Nanobody substitutions at the surface of a YtkA-like domain

Our target is a YtkA-like domain-containing protein from Rhodobacterales. The site spans several strands and neighbouring loops.

Target sequence: MKTLATLLSMLCANLWATTALACQSEAEAKPLISTSPGEVSGVAILEPIPLSQPFGLQLLFCGKDATTIKEIKVGAVMPAHQHGMNYTPVVDALGDGRFAVSGMVFHMPGLWAVQIAATGRAMPMYFTLEVHAR

Starting nanobody, our first reference: EVQLVESGGGLVQAGGSLRLSCAASGSISDYNVMRWYRQAPGKQRELVASIFGYRLTAYVDSVKGRFTISRDNAENTLYLQMNSLKPEDTAVYYCWDYDYRRGGVEYWGQGTQVTVSS

Structure prediction before any mutation:
């Protein structure tokens, strides 16, 4: 009786830990900050950010409802300058909660907030990531 | 503390338009998630539209193409432009504000009545 309950507890713990490791498995992955209520988490893997030239990133979403995400919108703003990115990036679904974003362009050096809307079955989920452009 | 005050509701014939406003007593910015909800009599409150950042918007399917959410941060005001109104849009409409930097506190307005006659 006690040994069976101990095994079930360890299995549940391992399931939770495995899910967390999947979202953080990439060496260069940066965690997304959730800006809305919800239990989906995510990471971004960024290309180098050249000023005034296109760059991209990959998004990986994890958690219970991550596979329901069907639409991603991405924007960016400089909080210190109240200046938004004038380009609309292209988003391609890669499957399994992974998305490729291309056509990001930062014209000014400094702090940028990347802003992400992930829409699945019901409520939109929002995320942000702060990065510096050289 | 933020106070939210909705206005612009009223009685309108089907096919008509209304613009709702939600004035915030505190600063709103690209860090805020703001939403419109509605509640018809005897029904649960439901999401209508959501905005985050500069223009990251989302809508419930029943209002896509008819309703437009927008925000003017300089005026601390959220808007809902409602076109092609239908009797099923009849509800009390509530403004909602959320700033993840301020401990994730949700603020609600008191609501404005929209009535669409057939």
């Amino acid at each position: 009786m006690k040994t069976l309950a101990t095994l079930l507890s360890m299995l549940c713990a391992n399931l939770w830990a495995t899910t967390a490791l999947a979202c953080q498995s990439e060496a260069e992955a940066k965690p997304l900050i959730s800006t809305s209520p919800g239990e989906v988490s995510g990471v971004a893997i960024l290309e180098p950010i050249p000023l005034s030239q296109p760059f991209g990133l990959q998004l990986l979403f994890c958690g219970k409802d991550a596979t329901t995400i069907k639409e991603i919108k991405v924007g960016a703003v400089m909080p210190a300058h109240q200046h938004g990115m004038n380009y609309t990036p292209v988003v391609d679904a890669l499957g399994d909660g992974r998305f490729a974003v291309s056509g990001m362009v930062f014209h000014m050096p400094g702090l940028w907030a990347v802003q992400i809307a992930a829409t699945g079955r019901a409520m939109p989920m929002y995320f942000t990531l702060e990065v510096h452009a050289r | 503390e933020v106070q939210l005050v909705e206005s612009g509701g009223g009685l309108v014939q089907a096919g008509g338009s209304l613009r709702l406003s939600c004035a915030a007593s505190g600063s709103i910015s690209d860090y805020n998630v703001m939403r419109w909800y509605r509640q018809a009599p005897g029904k649960q409150r439901e999401l209508v539209a959501s905005i985050f950042g500069y223009r990251l918007t989302a809508y419930v399917d029943s209002v896509k193409g008819r309703f437009t959410i927008s925000r003017d941060n300089a005026e601390n005001t959220l808007y809902l432009q409602m076109n092609s109104l239908k009797p099923e849009d009849t509800a009390v409409y509530y403004c909602w504000d959320y700033d993840y930097r301020r401990g994730g506190v949700e603020y609600w307005g008191q609501g404005t009545q929209v009535t669409v006659s057939s």

Numbering is sequential along each chain and follows no antibody scheme. Nothing here is measured: all structures and outcomes are computed.

What is your verdict on phenylalanine in place of both Leu56 and Tyr100 in the nanobody? Leu56, in CDR2, lies against target Lys73, Gln115, Ile116 and Ala117; Tyr100, in CDR3, meets target Ile33 and Thr35.

Prediction: Strongly detrimental. The variant has no reliable placement, so contacts cannot tell us why.

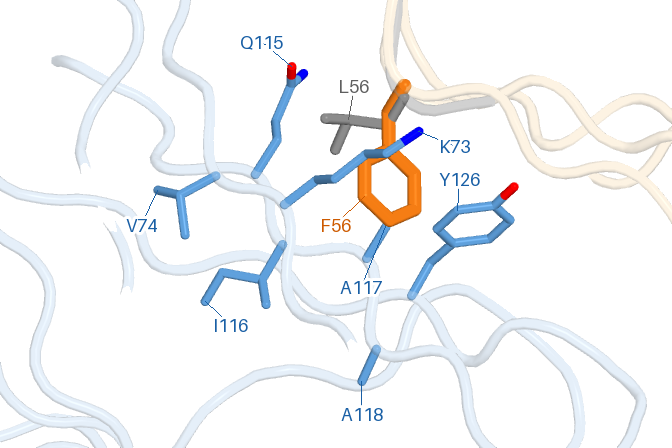
Phenylalanine (orange) in place of Leu56 (gray), overlaid on the reference pose beside target Lys73 and Gln115 (blue). Here and below, any dashes link polar atoms that lie close in one sampled model; the text counts only contacts that most of the models share.

Does tyrosine in place of Gly53, again with phenylalanine in place of Leu56, tighten or loosen the complex? Gly53, in CDR2, grazes target Gln115.

Prediction: It loosens greatly, leaving the pose uncertain. Both variants so far share Phe56, which may be too bulky.

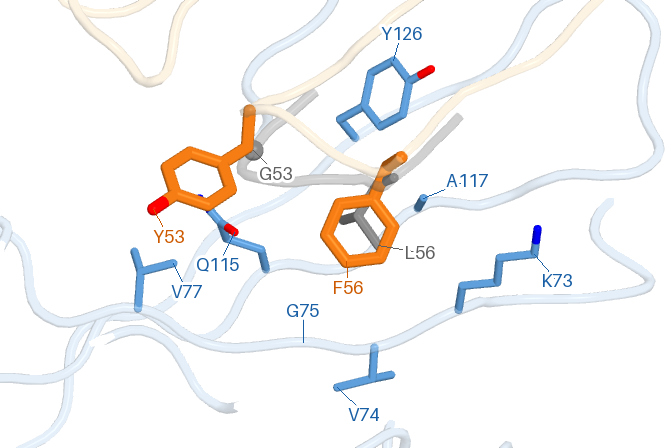
Tyrosine in place of Gly53 and phenylalanine in place of Leu56, near target Lys73 and Gln115.

Keep, cut or indifferent: asparagine in place of Asp30 and histidine in place of Tyr98? Asp30, in CDR1, brushes target Val77 and Gln115; Tyr98, in CDR3, covers target Thr35, Ser36 and Pro37.

Prediction: Cut; binding worsens sharply. No dependable pose emerges, though a smaller, more polar ring might cover that stretch poorly.

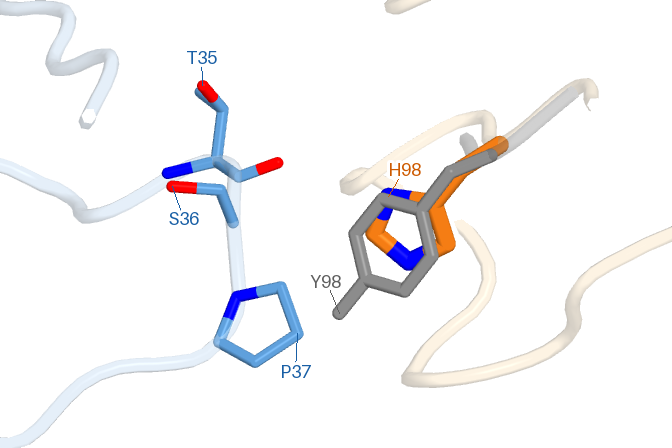
Histidine in place of Tyr98, with target Thr35, Ser36 and Pro37.

Your verdict on phenylalanine in place of Tyr31, arginine in place of Tyr54 and aspartate in place of Gly104? Tyr31 (CDR1) rests on target Pro79, Tyr54 (CDR2) skims target Gln115, and Gly104 (CDR3) has no lasting partner.

Prediction: Neutral, so the reference stays. Phe31 adds target Ala113, Arg54 hydrogen-bonds to the backbone of target Gln82, and Asp104 remains unengaged. New contacts need not bring a gain.

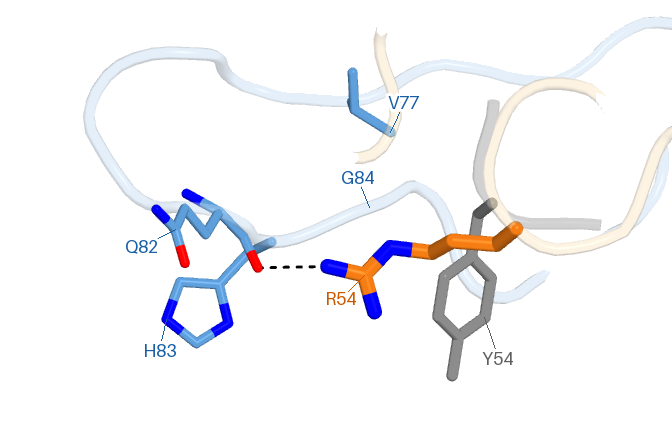
Arginine in place of Tyr54, near target Gln82.

Do threonine in place of Asp30 and leucine in place of Tyr31 tighten or loosen the complex? The outgoing pair sits by target Val77, Gln115 and Pro79.

Prediction: They tighten it, and both enter the reference. Thr30 meets target Val77 and makes a backbone hydrogen bond with target Gln115, while Leu31 retains target Pro79. Nanobody Val33, Phe52 and Tyr54 also gain contacts, suggesting that the loops settle closer.

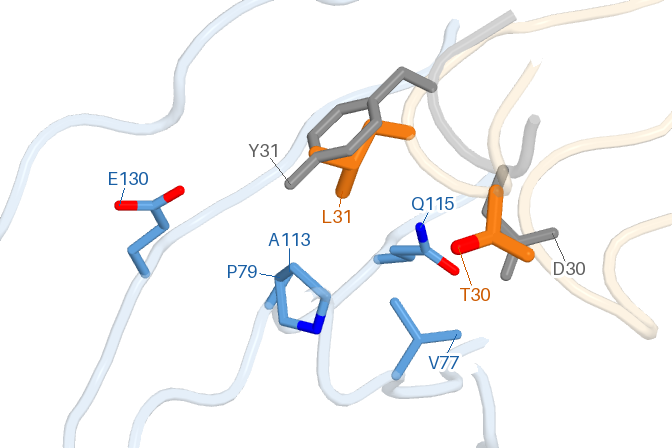
Threonine in place of Asp30 and leucine in place of Tyr31, with target Val77, Pro79 and Gln115.

Would you keep or cut histidine in place of Thr30 with alanine in place of Tyr98? Thr30 holds those new contacts, and Tyr98 spans target Thr35 to Pro37.

Prediction: Cut; binding is far weaker, with no convincing pose. Losing the aromatic ring could be responsible, as could crowding by histidine.

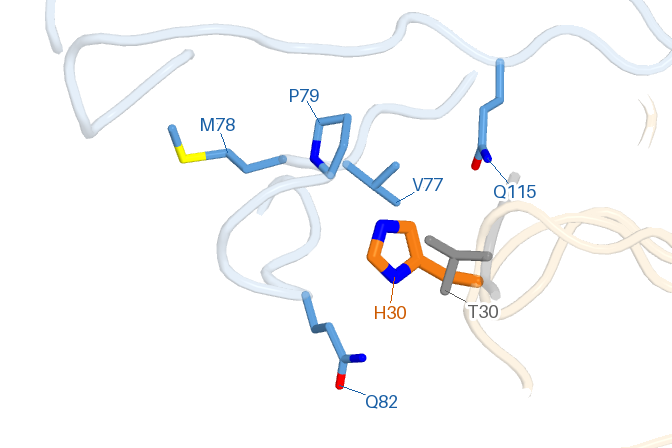
Histidine in place of Thr30, near target Val77 and Gln115.

How do you judge lysine in place of Arg35, glutamate in place of Phe52 and methionine in place of Ala58? Arg35, in CDR1, touches target Met123. In CDR2, Phe52 meets target Thr35, Gln115, Tyr126 and Phe127, and Ala58 meets target Pro124.

Prediction: Strongly detrimental, and the placement is unresolved. Burying a charge where phenylalanine sat is a plausible cause, though untested alone.

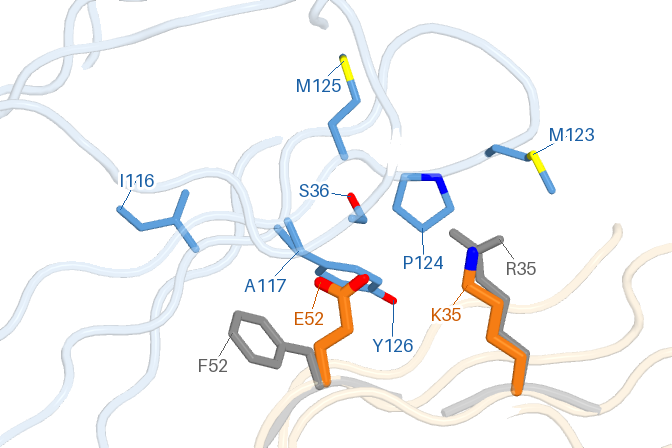
Glutamate in place of Phe52 and lysine in place of Arg35, overlaid on the reference pose near target Met123 and Tyr126.

Tighter or looser with valine in place of Leu31 and aspartate in place of Tyr54? Leu31 contacts target Pro79; Tyr54 now lies along target Val77 and Gln82 to Gly84, hydrogen-bonding to the Gln82 backbone.

Prediction: Looser. Val31 only brushes target Thr35, Pro79 and Gln115, and Asp54 scarcely reaches target Gly84. The shorter side chains probably lack reach.

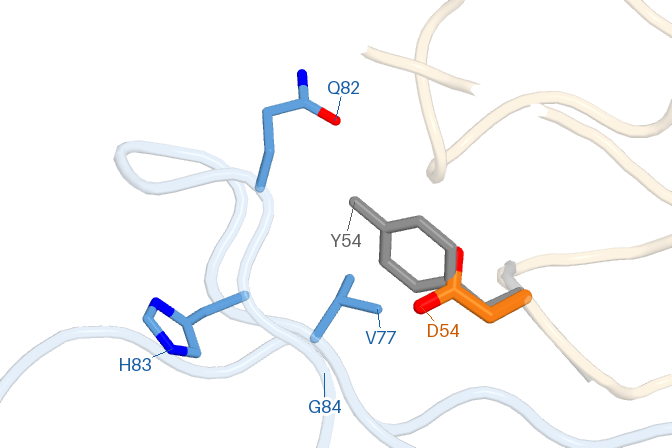
Aspartate in place of Tyr54, with target Val77, Gln82 and Gly84.

What is your call on phenylalanine in place of Leu31 and methionine in place of Phe52? Leu31 leans on target Pro79, and Phe52 on the patch around target Tyr126.

Prediction: Keep; binding improves, giving a new reference. Phe31 adds target Ala113, while Met52 releases target Phe127 but holds Thr35, Gln115 and Tyr126. Some packing is lost elsewhere, yet nanobody Ser50 and Leu56 gain backbone hydrogen bonds with target Tyr126. Flexible methionine may let CDR2 seat better.

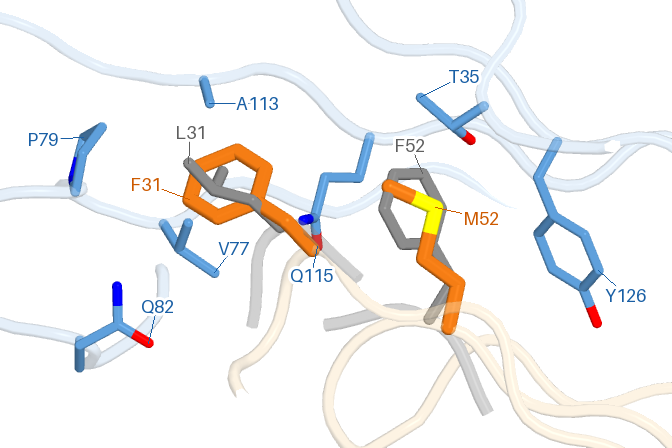
Phenylalanine in place of Leu31 and methionine in place of Phe52, with target Pro79, Ala113 and Tyr126.

Your verdict on tryptophan in place of Leu56 and phenylalanine in place of Ala58? Leu56 now nestles against target Lys73, Val74, Gln115 and Ile116, and Ala58 against target Pro124.

Prediction: Severely detrimental. There is no trustworthy pose to inspect, but large rings may overfill this region.

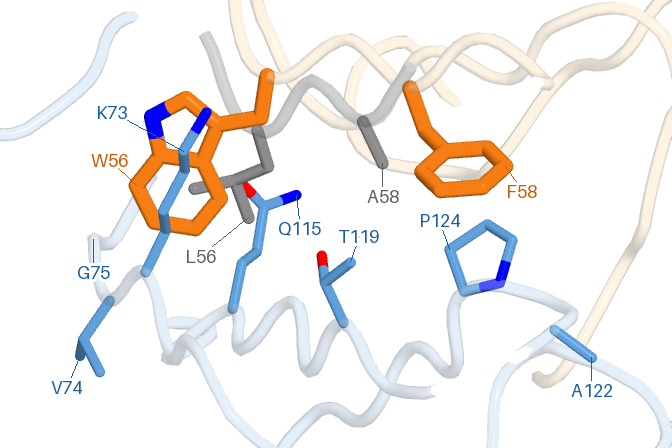
Tryptophan in place of Leu56 and phenylalanine in place of Ala58, near target Lys73 and Pro124.

Does the complex tighten or loosen with proline in place of Thr30 and leucine in place of Ile51? Thr30 has its backbone hydrogen bond with target Gln115; Ile51, in CDR2, grazes target Tyr126.

Prediction: It loosens. Leu51 keeps the same faint contact, but Pro30 loses the hydrogen bond, perhaps because proline constrains the backbone and lacks an amide hydrogen.

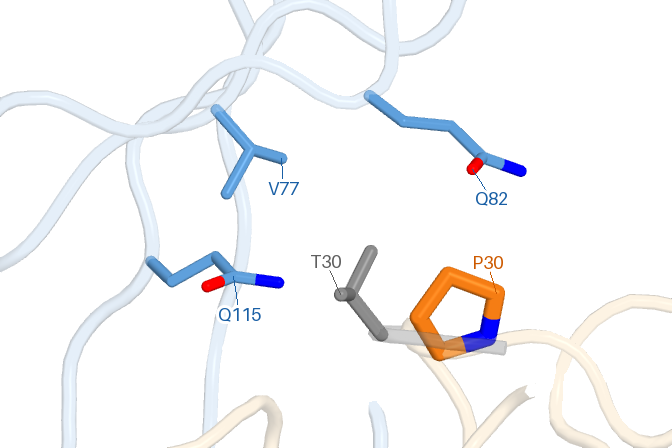
Proline in place of Thr30, beside target Gln115.

Keep, cut or indifferent: threonine in place of Leu56 and glutamine in place of Tyr98? Leu56 sits on the strands bearing target Lys73 and Gln115, and Tyr98 on target Thr35 to Pro37.

Prediction: Cut; binding falls steeply, and no clear pose survives. Both replacements are smaller and more polar, so lost hydrophobic packing is a reasonable guess.

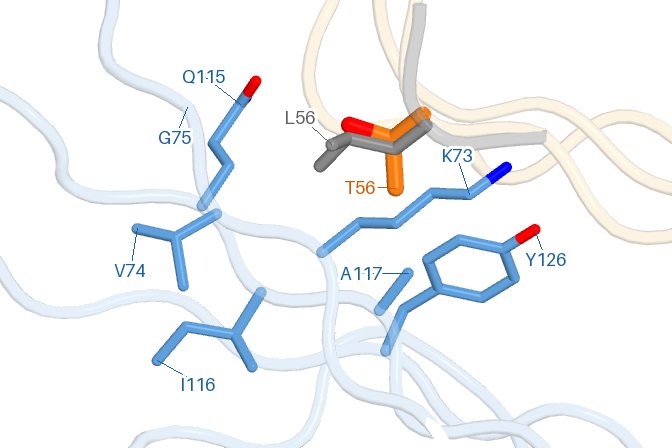
Threonine in place of Leu56, overlaid on the reference pose near target Lys73, Gln115 and Ile116.

What verdict would you give threonine in place of Ser29, methionine in place of Phe31 and tryptophan in place of Tyr100? Ser29, in CDR1, has no regular partner; Phe31 touches target Pro79 and Ala113, and Tyr100 target Ile33 and Thr35.

Prediction: Beneficial; all three join the reference. Thr29 brushes target Gln82, Met31 retains only target Ala113, and Trp100 adds target Thr128 to the existing contacts. The broader ring may help, though its share cannot be separated.

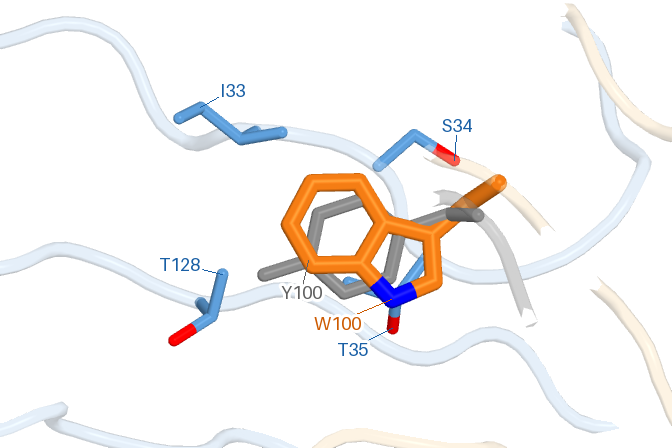
Tryptophan in place of Tyr100, with target Ile33, Thr35 and Thr128.

Tighter or looser with phenylalanine in place of both Met31 and Met52, plus serine in place of Arg55? Met31 meets target Ala113, and Met52 target Thr35, Gln115 and Tyr126; Arg55, in CDR2, skims target Lys73 and Thr88.

Prediction: Much looser. The rings regain target Pro79 and Phe127, but Ser55 is disengaged, nanobody Leu47 leaves target Pro124, and nanobody Ser50 loses its backbone hydrogen bond with target Tyr126. That bond first appeared alongside Met52, so phenylalanine there may hinder close seating.

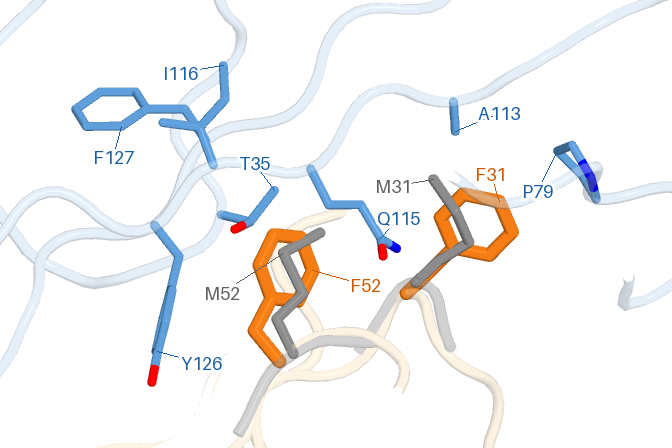
Phenylalanine in place of Met31 and Met52, with target Pro79, Tyr126 and Phe127.

Your call on tryptophan in place of Arg55 and leucine in place of Thr57? Arg55 lightly touches target Lys73 and Thr88; Thr57, also in CDR2, makes a backbone hydrogen bond with that lysine.

Prediction: Cut; binding worsens. Trp55 finds no stable partner, and Leu57 merely grazes target Lys73 and Tyr126. The hydrogen bond disappears, suggesting a shifted backbone.

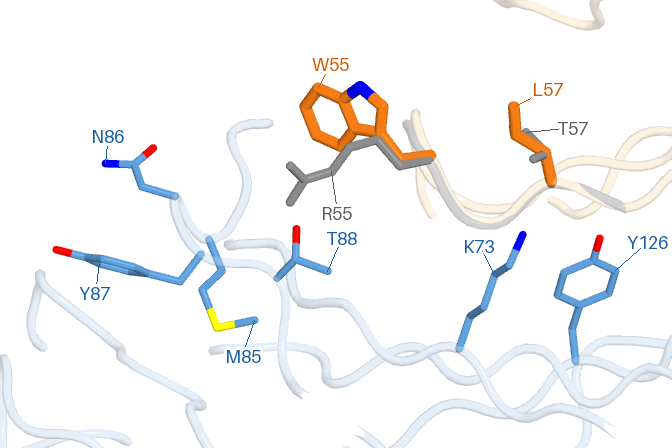
Tryptophan in place of Arg55 and leucine in place of Thr57, near target Lys73, Thr88 and Tyr126.

The best design overall carries Thr29, Thr30, Met31, Met52 and Trp100. It is predicted to bind far better than the start, with a confidently modelled interface.

Final sequence: EVQLVESGGGLVQAGGSLRLSCAASGSITTMNVMRWYRQAPGKQRELVASIMGYRLTAYVDSVKGRFTISRDNAENTLYLQMNSLKPEDTAVYYCWDYDWRRGGVEYWGQGTQVTVSS

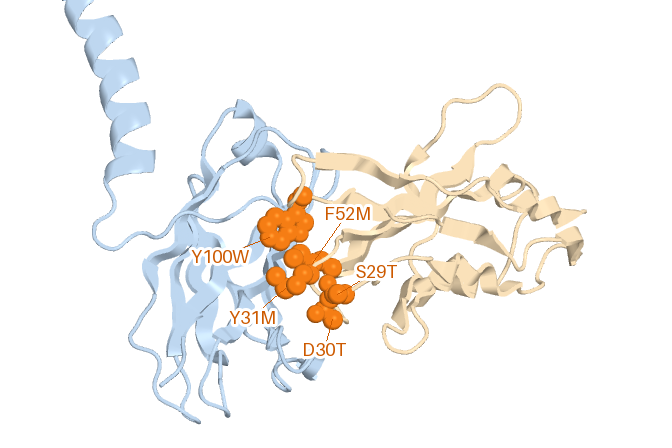
The final complex, with the target pale blue, the nanobody pale orange and substituted side chains as orange spheres.

So what does this target want? In CDR1, the predictions favor threonine at 30, with a backbone hydrogen bond to target Gln115, and a hydrophobic side chain at 31 long enough to reach target Pro79 or Ala113. In CDR2, they favor flexible Met52, medium-sized Leu56 and small Ala58, with backbone hydrogen bonds linking Ser50 and Leu56 to target Tyr126, and Thr57 to target Lys73. Position 54 appears to suit a long hydrogen-bond donor reaching target Gln82. In CDR3, they favor large aromatics at 98 and 100 over target Ile33 to Pro37.

They disfavor aromatic or small polar residues at 56, acids at 52 or 54, proline at 30 and smaller residues at 98. Because every variant combines substitutions, each of these preferences remains an inference.